The target is the HTH OST-type domain of Tudor domain-containing protein 7 from Bos taurus.

Target sequence: MPGDFKEKVAELLVKYSSGLWASALPKTFEDMYKVKLPEDALKNLDLLSDVCTVDYISGNPQKAILYAKL

Starting nanobody, numbered sequentially along the chain: DVQLVESGGGLVQPGGSLRLSCAASGFTVSDATMSWFRQAPGKEREFIGAILRITGGTYYADSEKGRFTISRDNSKNTLYLQMNSLRPEDTAVYYCAALLRLRSGGLSFKLYWGQGTLVTVSS

In silico complex, binder last:
Amino acid sequence: MPGDFKEKVAELLVKYSSGLWASALPKTFEDMYKVKLPEDALKNLDLLSDVCTVDYISGNPQKAILYAKL
Amino acid sequence: DVQLVESGGGLVQPGGSLRLSCAASGFTVSDATMSWFRQAPGKEREFIGAILRITGGTYYADSEKGRFTISRDNSKNTLYLQMNSLRPEDTAVYYCAALLRLRSGGLSFKLYWGQGTLVTVSS
Repeated sequence: MPGDFKEKVAELLVKYSSGLWASALPKTFEDMYKVKLPEDALKNLDLLSDVCTVDYISGNPQKAILYAKL
Repeated sequence: DVQLVESGGGLVQPGGSLRLSCAASGFTVSDATMSWFRQAPGKEREFIGAILRITGGTYYADSEKGRFTISRDNSKNTLYLQMNSLRPEDTAVYYCAALLRLRSGGLSFKLYWGQGTLVTVSS
């Protein structure tokens, strides 16, 4: 199973230490690693709890910014 | 203890070159994603590029225009940043950083930072 997809997200967020929109994660991940982000990560960002903090924008629960837990 | 020590900064004229070094201890550089950042006065810290642990390849910020090259020497446990064609806007404190897994079997990661080395580009 792709246990390394979480490590790849941790690596990717080194570049985006000021935050990355969750909506940009699938394309950014695919551009960097040339494989698609697993769909479970897109459906439930809490699966990435070891490697990022999710910050929902006030007044819009459908928007999230991902930060490294660094 | 994990430690990163940058060196090689200094004063350089526009158009000049510098090579920065980042000596690592407490871990092996090939076991980490190694990266360079910089912070100019009054600005936020800016990603320059990295050597990715997973692929072994280099990855640069979208704004990078090919003047900087990241490399590492595993035998010396050292990361390098070769900077060419330097300009006054490259003046900044340059930091190396290491992304390390905190424990065997766990998925927790931590980004460790060096103290920084000052590069000043001025005529």

All structures and outcomes here are computed predictions rather than measurements, and real binding may differ.

## Variant 1: L99Y

Leu99, in the binder's CDR3, rests against target Ala10, Glu11 and Val14. What does L99Y do?

Predicted binding is reduced, and the starting design remains the baseline. The binder has no reliable placement, perhaps because tyrosine is too bulky for this spot on the helix.

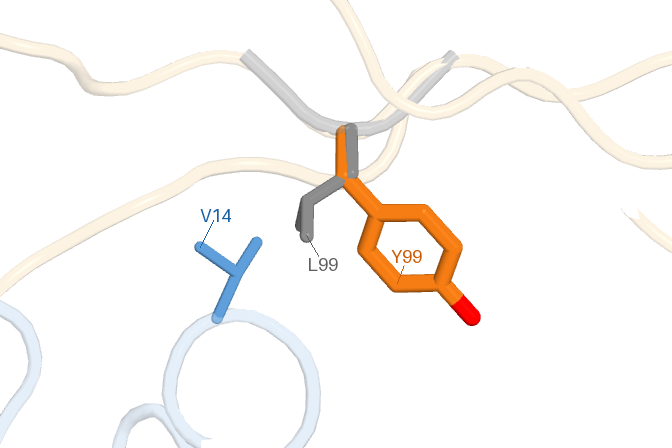
L99Y near target Val14, with the old binder overlaid on the new pose (old side chain gray, new orange, target residues blue). These views use one predicted model apiece and draw its polar contacts as dashes; the description keeps to bonds found in a majority of the models.

## Variant 2: F109V

Binder Phe109, also in CDR3, covers target Glu7, Ala10 and Val51. How does F109V fare?

It ranks lower and is dropped. Its pose is uncertain, but valine probably cannot span the patch that the ring covers.

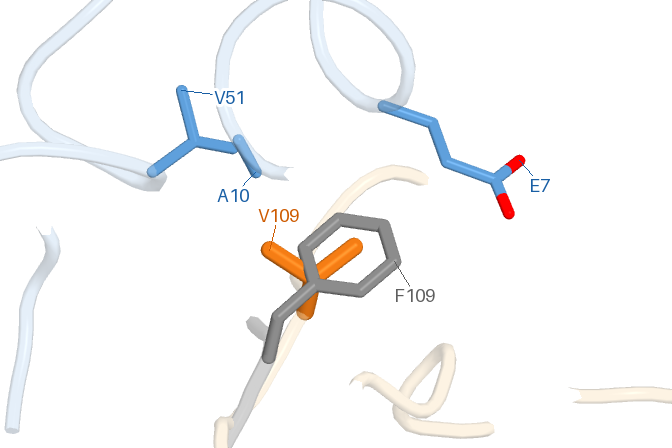
F109V with target Glu7, Ala10 and Val51.

## Variant 3: L107T

CDR3 residue Leu107 leans on target Lys6. What follows from L107T?

Predicted binding is essentially unchanged, so the baseline stays. Threonine only grazes target Lys6, Asp50 and Val51, while other contacts come and go. The leucine seems to contribute little.

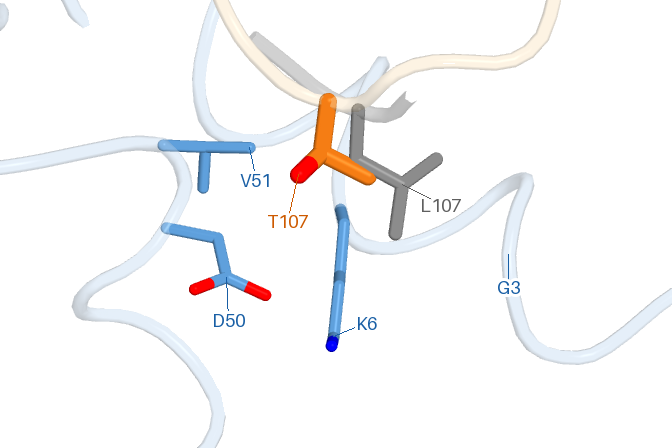
L107T with target Gly3, Lys6, Asp50 and Val51.

## Variant 4: Y59V

In CDR2, Tyr59 lies against target Met32. Where does Y59V rank?

Far higher, and it becomes the baseline. Valine meets target Lys15, and binder Arg101 gains a salt bridge to target Glu7. A smaller side chain may let the binder settle more comfortably.

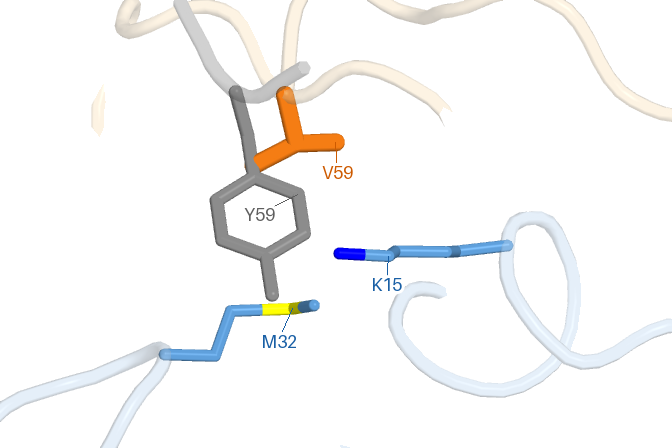
Y59V with target Lys15 and Met32.

## Variant 5: L52R

CDR2 residue Leu52 touches target Glu11 and Met32. What is the effect of L52R?

Predicted affinity is far lower, and leucine stays. No dependable pose emerges. Although arginine could pair with the glutamate, its long, charged side chain probably fits this site poorly.

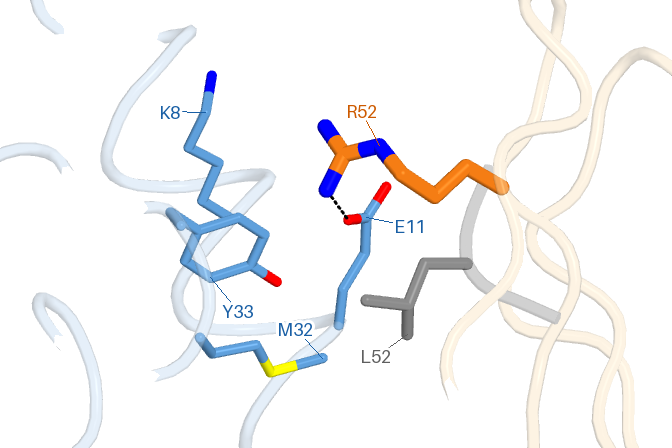
L52R with target Lys8, Glu11, Met32 and Tyr33.

## Variant 6: L107S

Binder Leu107 still rests on target Lys6. How does L107S compare?

It ranks about the same and is not kept. Serine hydrogen-bonds to target Asp50, which may offset the lost packing at a tolerant position.

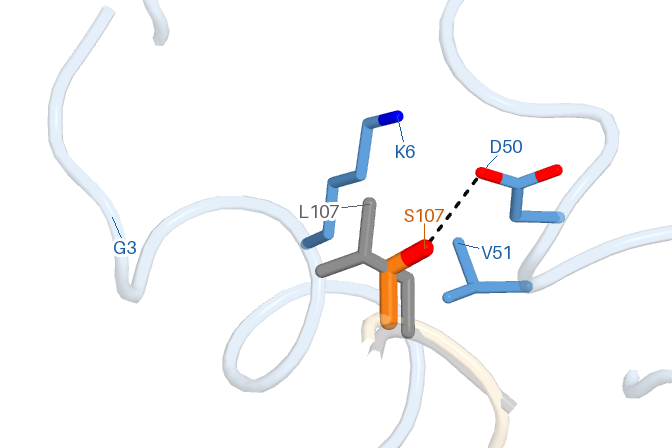
L107S with target Gly3, Lys6, Asp50 and Val51.

## Variant 7: I54V, L107T and S108R

CDR2 residue Ile54 contacts target Glu7, Lys8, Glu11 and Tyr33, with a backbone hydrogen bond to Glu11. In CDR3, Leu107 touches target Lys6 and Ser108 has no steady partner. What do I54V, L107T and S108R do together?

Predicted binding is improved, and all three enter the baseline. Val54 preserves the isoleucine's contacts, Thr107 still meets target Lys6, and Arg108 brushes target Asp50. At target Glu7, binder Arg53 gains packing while Arg101 loses its salt bridge. No single mutation can be credited.

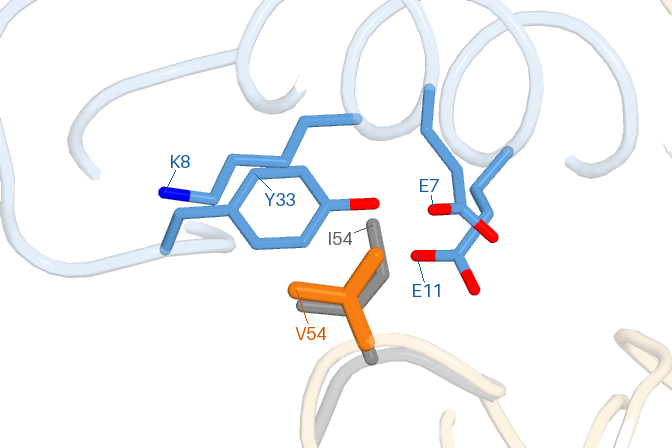
I54V with target Glu7, Lys8, Glu11 and Tyr33.

## Variant 8: T107K

Binder Thr107 now sits against target Lys6. What happens with T107K?

The ranking hardly moves, so threonine stays. The new lysine lies on target Asp50 but near the like charge of Lys6. Binder Arg53 and Arg101 gain salt bridges to target Asp4, and Arg101 another to Glu7. Attraction and repulsion may roughly cancel.

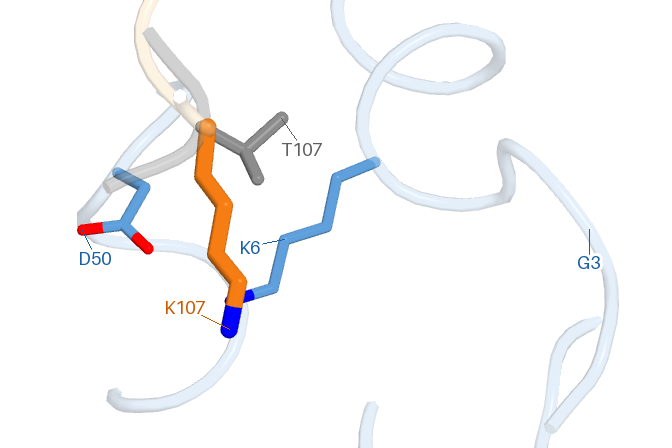
T107K with target Gly3, Lys6 and Asp50.

## Variant 9: L52R

Binder Leu52 retains its contacts with target Glu11 and Met32. How does L52R fare on the current baseline?

It ranks far worse and is discarded. The binder again lacks a convincing placement, suggesting that the difficulty lies with arginine here, on either background.

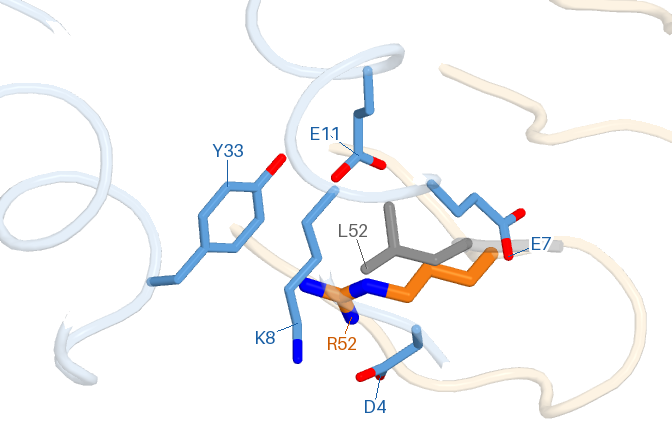
L52R with target Asp4, Glu7, Lys8, Glu11 and Tyr33, the old binder overlaid on the new pose.

## Variant 10: L52H, T55W and F109G

Binder Leu52 meets target Glu11 and Met32, its CDR2 neighbour Thr55 meets target Tyr33, and binder Phe109 covers target Glu7, Ala10 and Val51. What comes of combining L52H, T55W and F109G?

Predicted binding is greatly reduced, and none is kept. The pose is too uncertain to interpret. Losing the phenylalanine ring is a plausible cause, given F109V, but either CDR2 mutation could contribute.

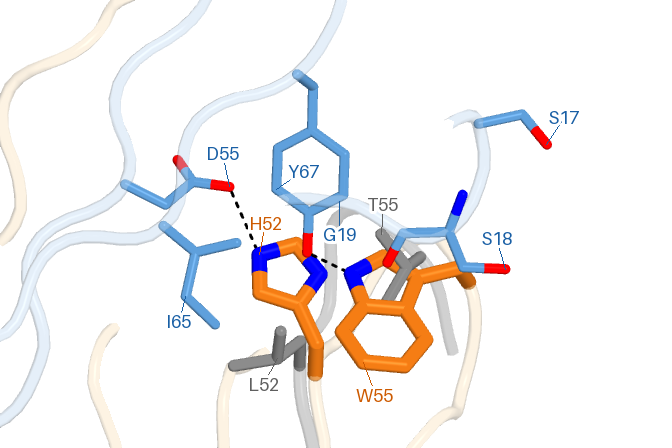
L52H and T55W with target Ser17, Ser18, Gly19, Asp55, Ile65 and Tyr67, the old binder overlaid on the new pose.

## Variant 11: F109N

Binder Phe109 spans target Glu7, Ala10 and Val51. Where does F109N rank?

Far lower, leaving the baseline as it is. Asparagine only skims target Ala10 and Val51, and binder Leu111 loses contact with target Leu70. As with valine, the likely problem is the missing broad, nonpolar surface.

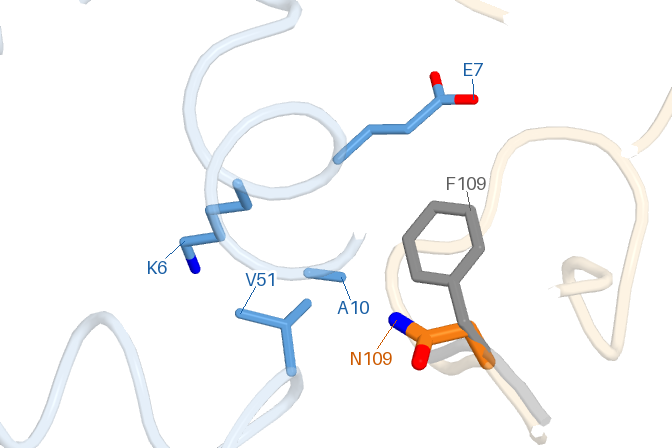
F109N with target Lys6, Glu7, Ala10 and Val51.

## Variant 12: L52N, F109K and L111V

Binder Leu52 touches target Glu11 and Met32. In CDR3, Phe109 covers target Glu7, Ala10 and Val51, and Leu111 meets target Leu70. How do L52N, F109K and L111V fare together?

Predicted affinity is much lower, so all three are dropped. No trustworthy pose results. Changing three hydrophobic contacts at once probably removes too much packing, though their shares cannot be separated.

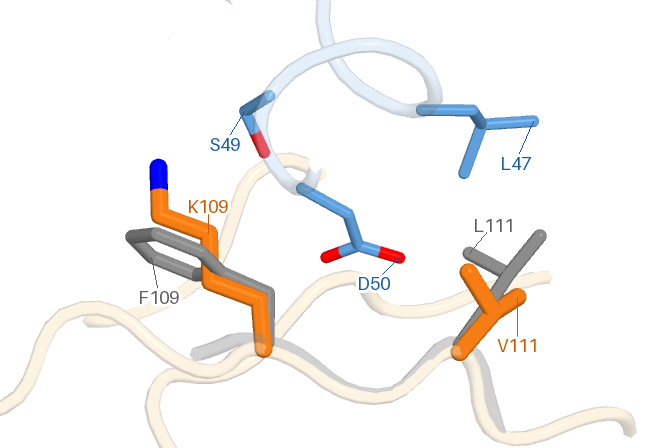
F109K and L111V with target Leu47, Ser49 and Asp50, the old binder overlaid on the new pose.

## Variant 13: S35N

Ser35, in CDR1, just reaches target Val14. What does S35N do?

It ranks better and becomes the baseline. Asparagine makes equally faint contact, but binder Asp62 now packs against and hydrogen-bonds to target Tyr16, and binder Leu111 reaches target Val14. Binder Val54 leaves target Tyr33. The local contact does not explain the gain, which may come from a small shift in seating.

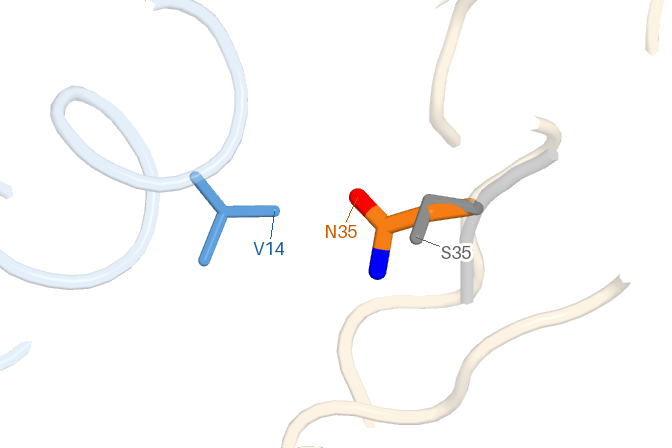
S35N with target Val14.

## Variant 14: V54K

Binder Val54 lies on target Glu7, Lys8 and Glu11, with a backbone hydrogen bond to Glu11. What follows from V54K?

Predicted binding is sharply reduced, and valine stays. The binder cannot be placed reliably. Despite the nearby glutamates, lysine may be too long for this site or be repelled by target Lys8.

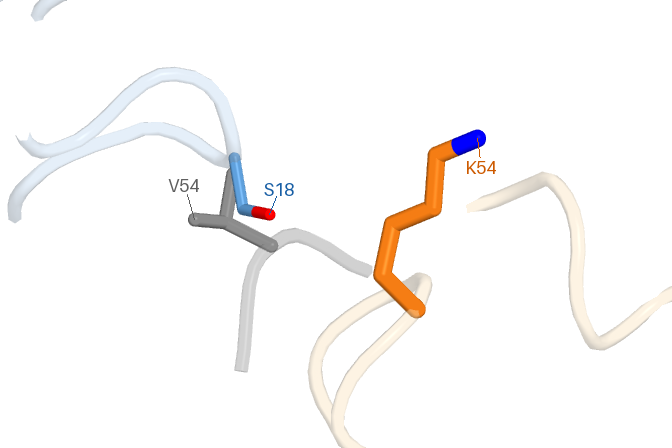
V54K near target Ser18, the old binder overlaid on the new pose.

## Variant 15: R53Y

CDR2 residue Arg53 lies along target Glu7, forms a salt bridge with it, and makes a backbone hydrogen bond to target Glu11. How does R53Y compare?

This variant ranks worse and is set aside. Tyrosine keeps the backbone bond but loses both contacts with Glu7. Binder Arg101 picks up a salt bridge to that glutamate, apparently without making up the loss.

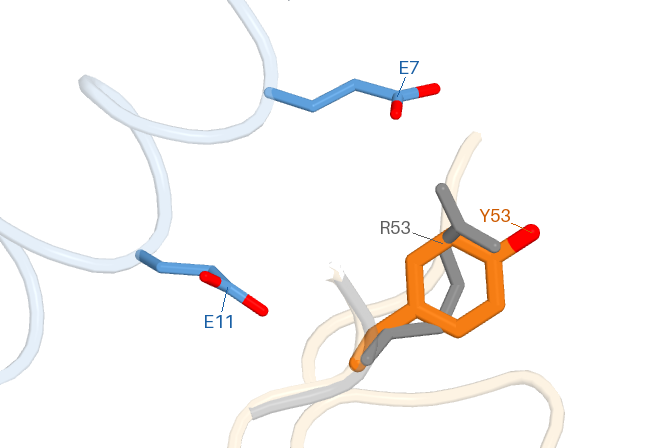
R53Y with target Glu7 and Glu11.

## Variant 16: L52S

Binder Leu52 now touches target Glu11, Met32 and Tyr33. What is the effect of L52S?

Predicted affinity is slightly lower, so leucine is retained. Serine trades the packing for a hydrogen bond to target Glu11, while binder Val54 and Tyr60 lose their backbone bonds to the target. The mild cost, compared with arginine, suggests that this site accepts a small polar residue more readily than a long charged one.

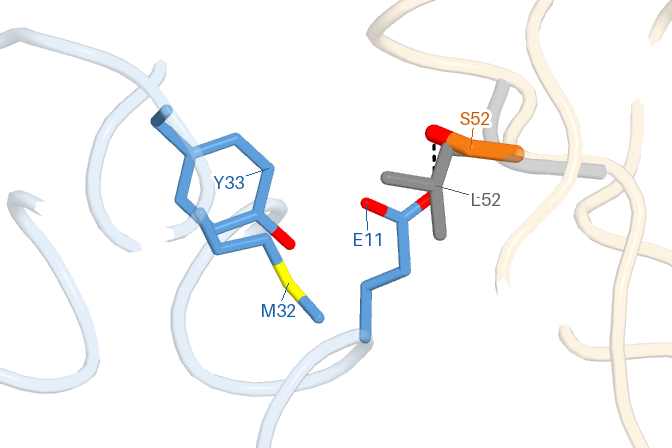
L52S with target Glu11, Met32 and Tyr33.

## Variant 17: N35S, V59Y and R108S

Binder Asn35 and Arg108 graze target Val14 and Asp50 respectively, and binder Val59 now rests on target Met32. What happens when N35S, V59Y and R108S restore the starting residues?

The variant ranks far lower, and the baseline stands. Ser35 still grazes target Val14, Tyr59 touches target Met32 and hydrogen-bonds to Lys15, and Ser108 bonds to the backbone of target Asp50. However, binder Leu52 loses target Met32 and Tyr33, and binder Tyr60 loses its backbone bond to target Lys15. Undoing Y59V and S35N, each favorable alone, probably explains much of the drop.

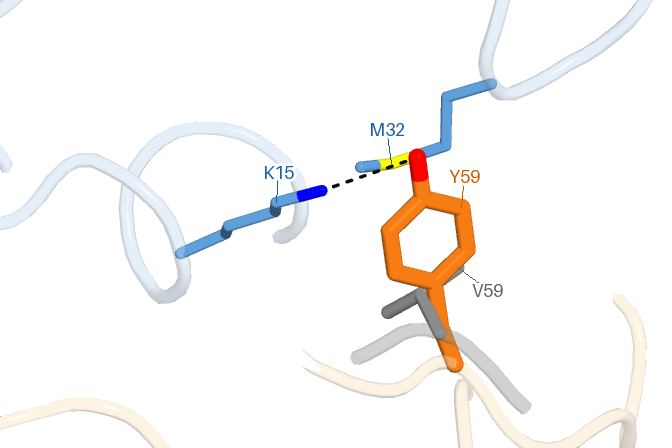
V59Y with target Lys15 and Met32.

## What this target wants

The best design is variant 13, which carries S35N, I54V, Y59V, L107T and S108R. It ranks far higher than the start and has a confidently predicted interface.

Final sequence: DVQLVESGGGLVQPGGSLRLSCAASGFTVSDATMNWFRQAPGKEREFIGAILRVTGGTVYADSEKGRFTISRDNSKNTLYLQMNSLRPEDTAVYYCAALLRLRSGGTRFKLYWGQGTLVTVSS

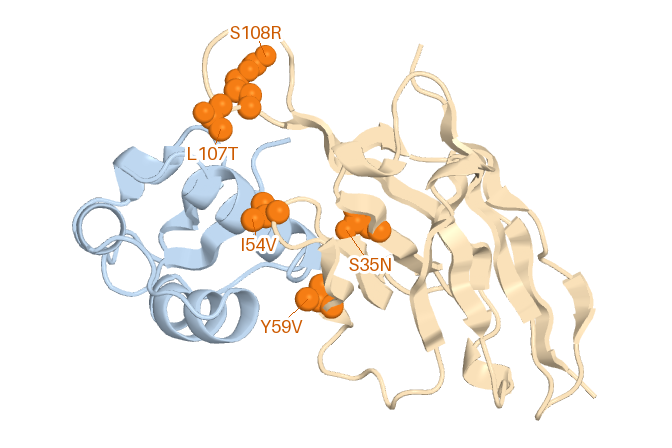
The final complex, with the target pale blue, the binder pale orange and side chains that differ from the start as orange spheres.

The predictions favor a binder that covers the target helix from Glu7 to Lys15 with closely fitting side chains and a few polar anchors. Binder Thr33 and the backbone at positions 53 and 54 hydrogen-bond to target Glu11, while Arg53 pairs with target Glu7. In the framework, Phe37, Phe47, Tyr60 and Asp62 engage target Val14 to Ser17, though no variant tests them.

In CDR2, the predictions favor modest aliphatic residues: leucine at 52, valine or isoleucine at 54, and especially valine over tyrosine at 59. In CDR3, they favor leucine at 99 and phenylalanine at 109, with Leu111 adding hydrophobic contact. Asparagine is preferred to serine at binder position 35, while position 107 tolerates varied chemistry.

The changes to avoid in the binder are long positive side chains at 52 or 54, tyrosine at 53, 59 or 99, and loss of the ring at 109. Extra hydrogen bonds or salt bridges do not by themselves mean better predicted binding.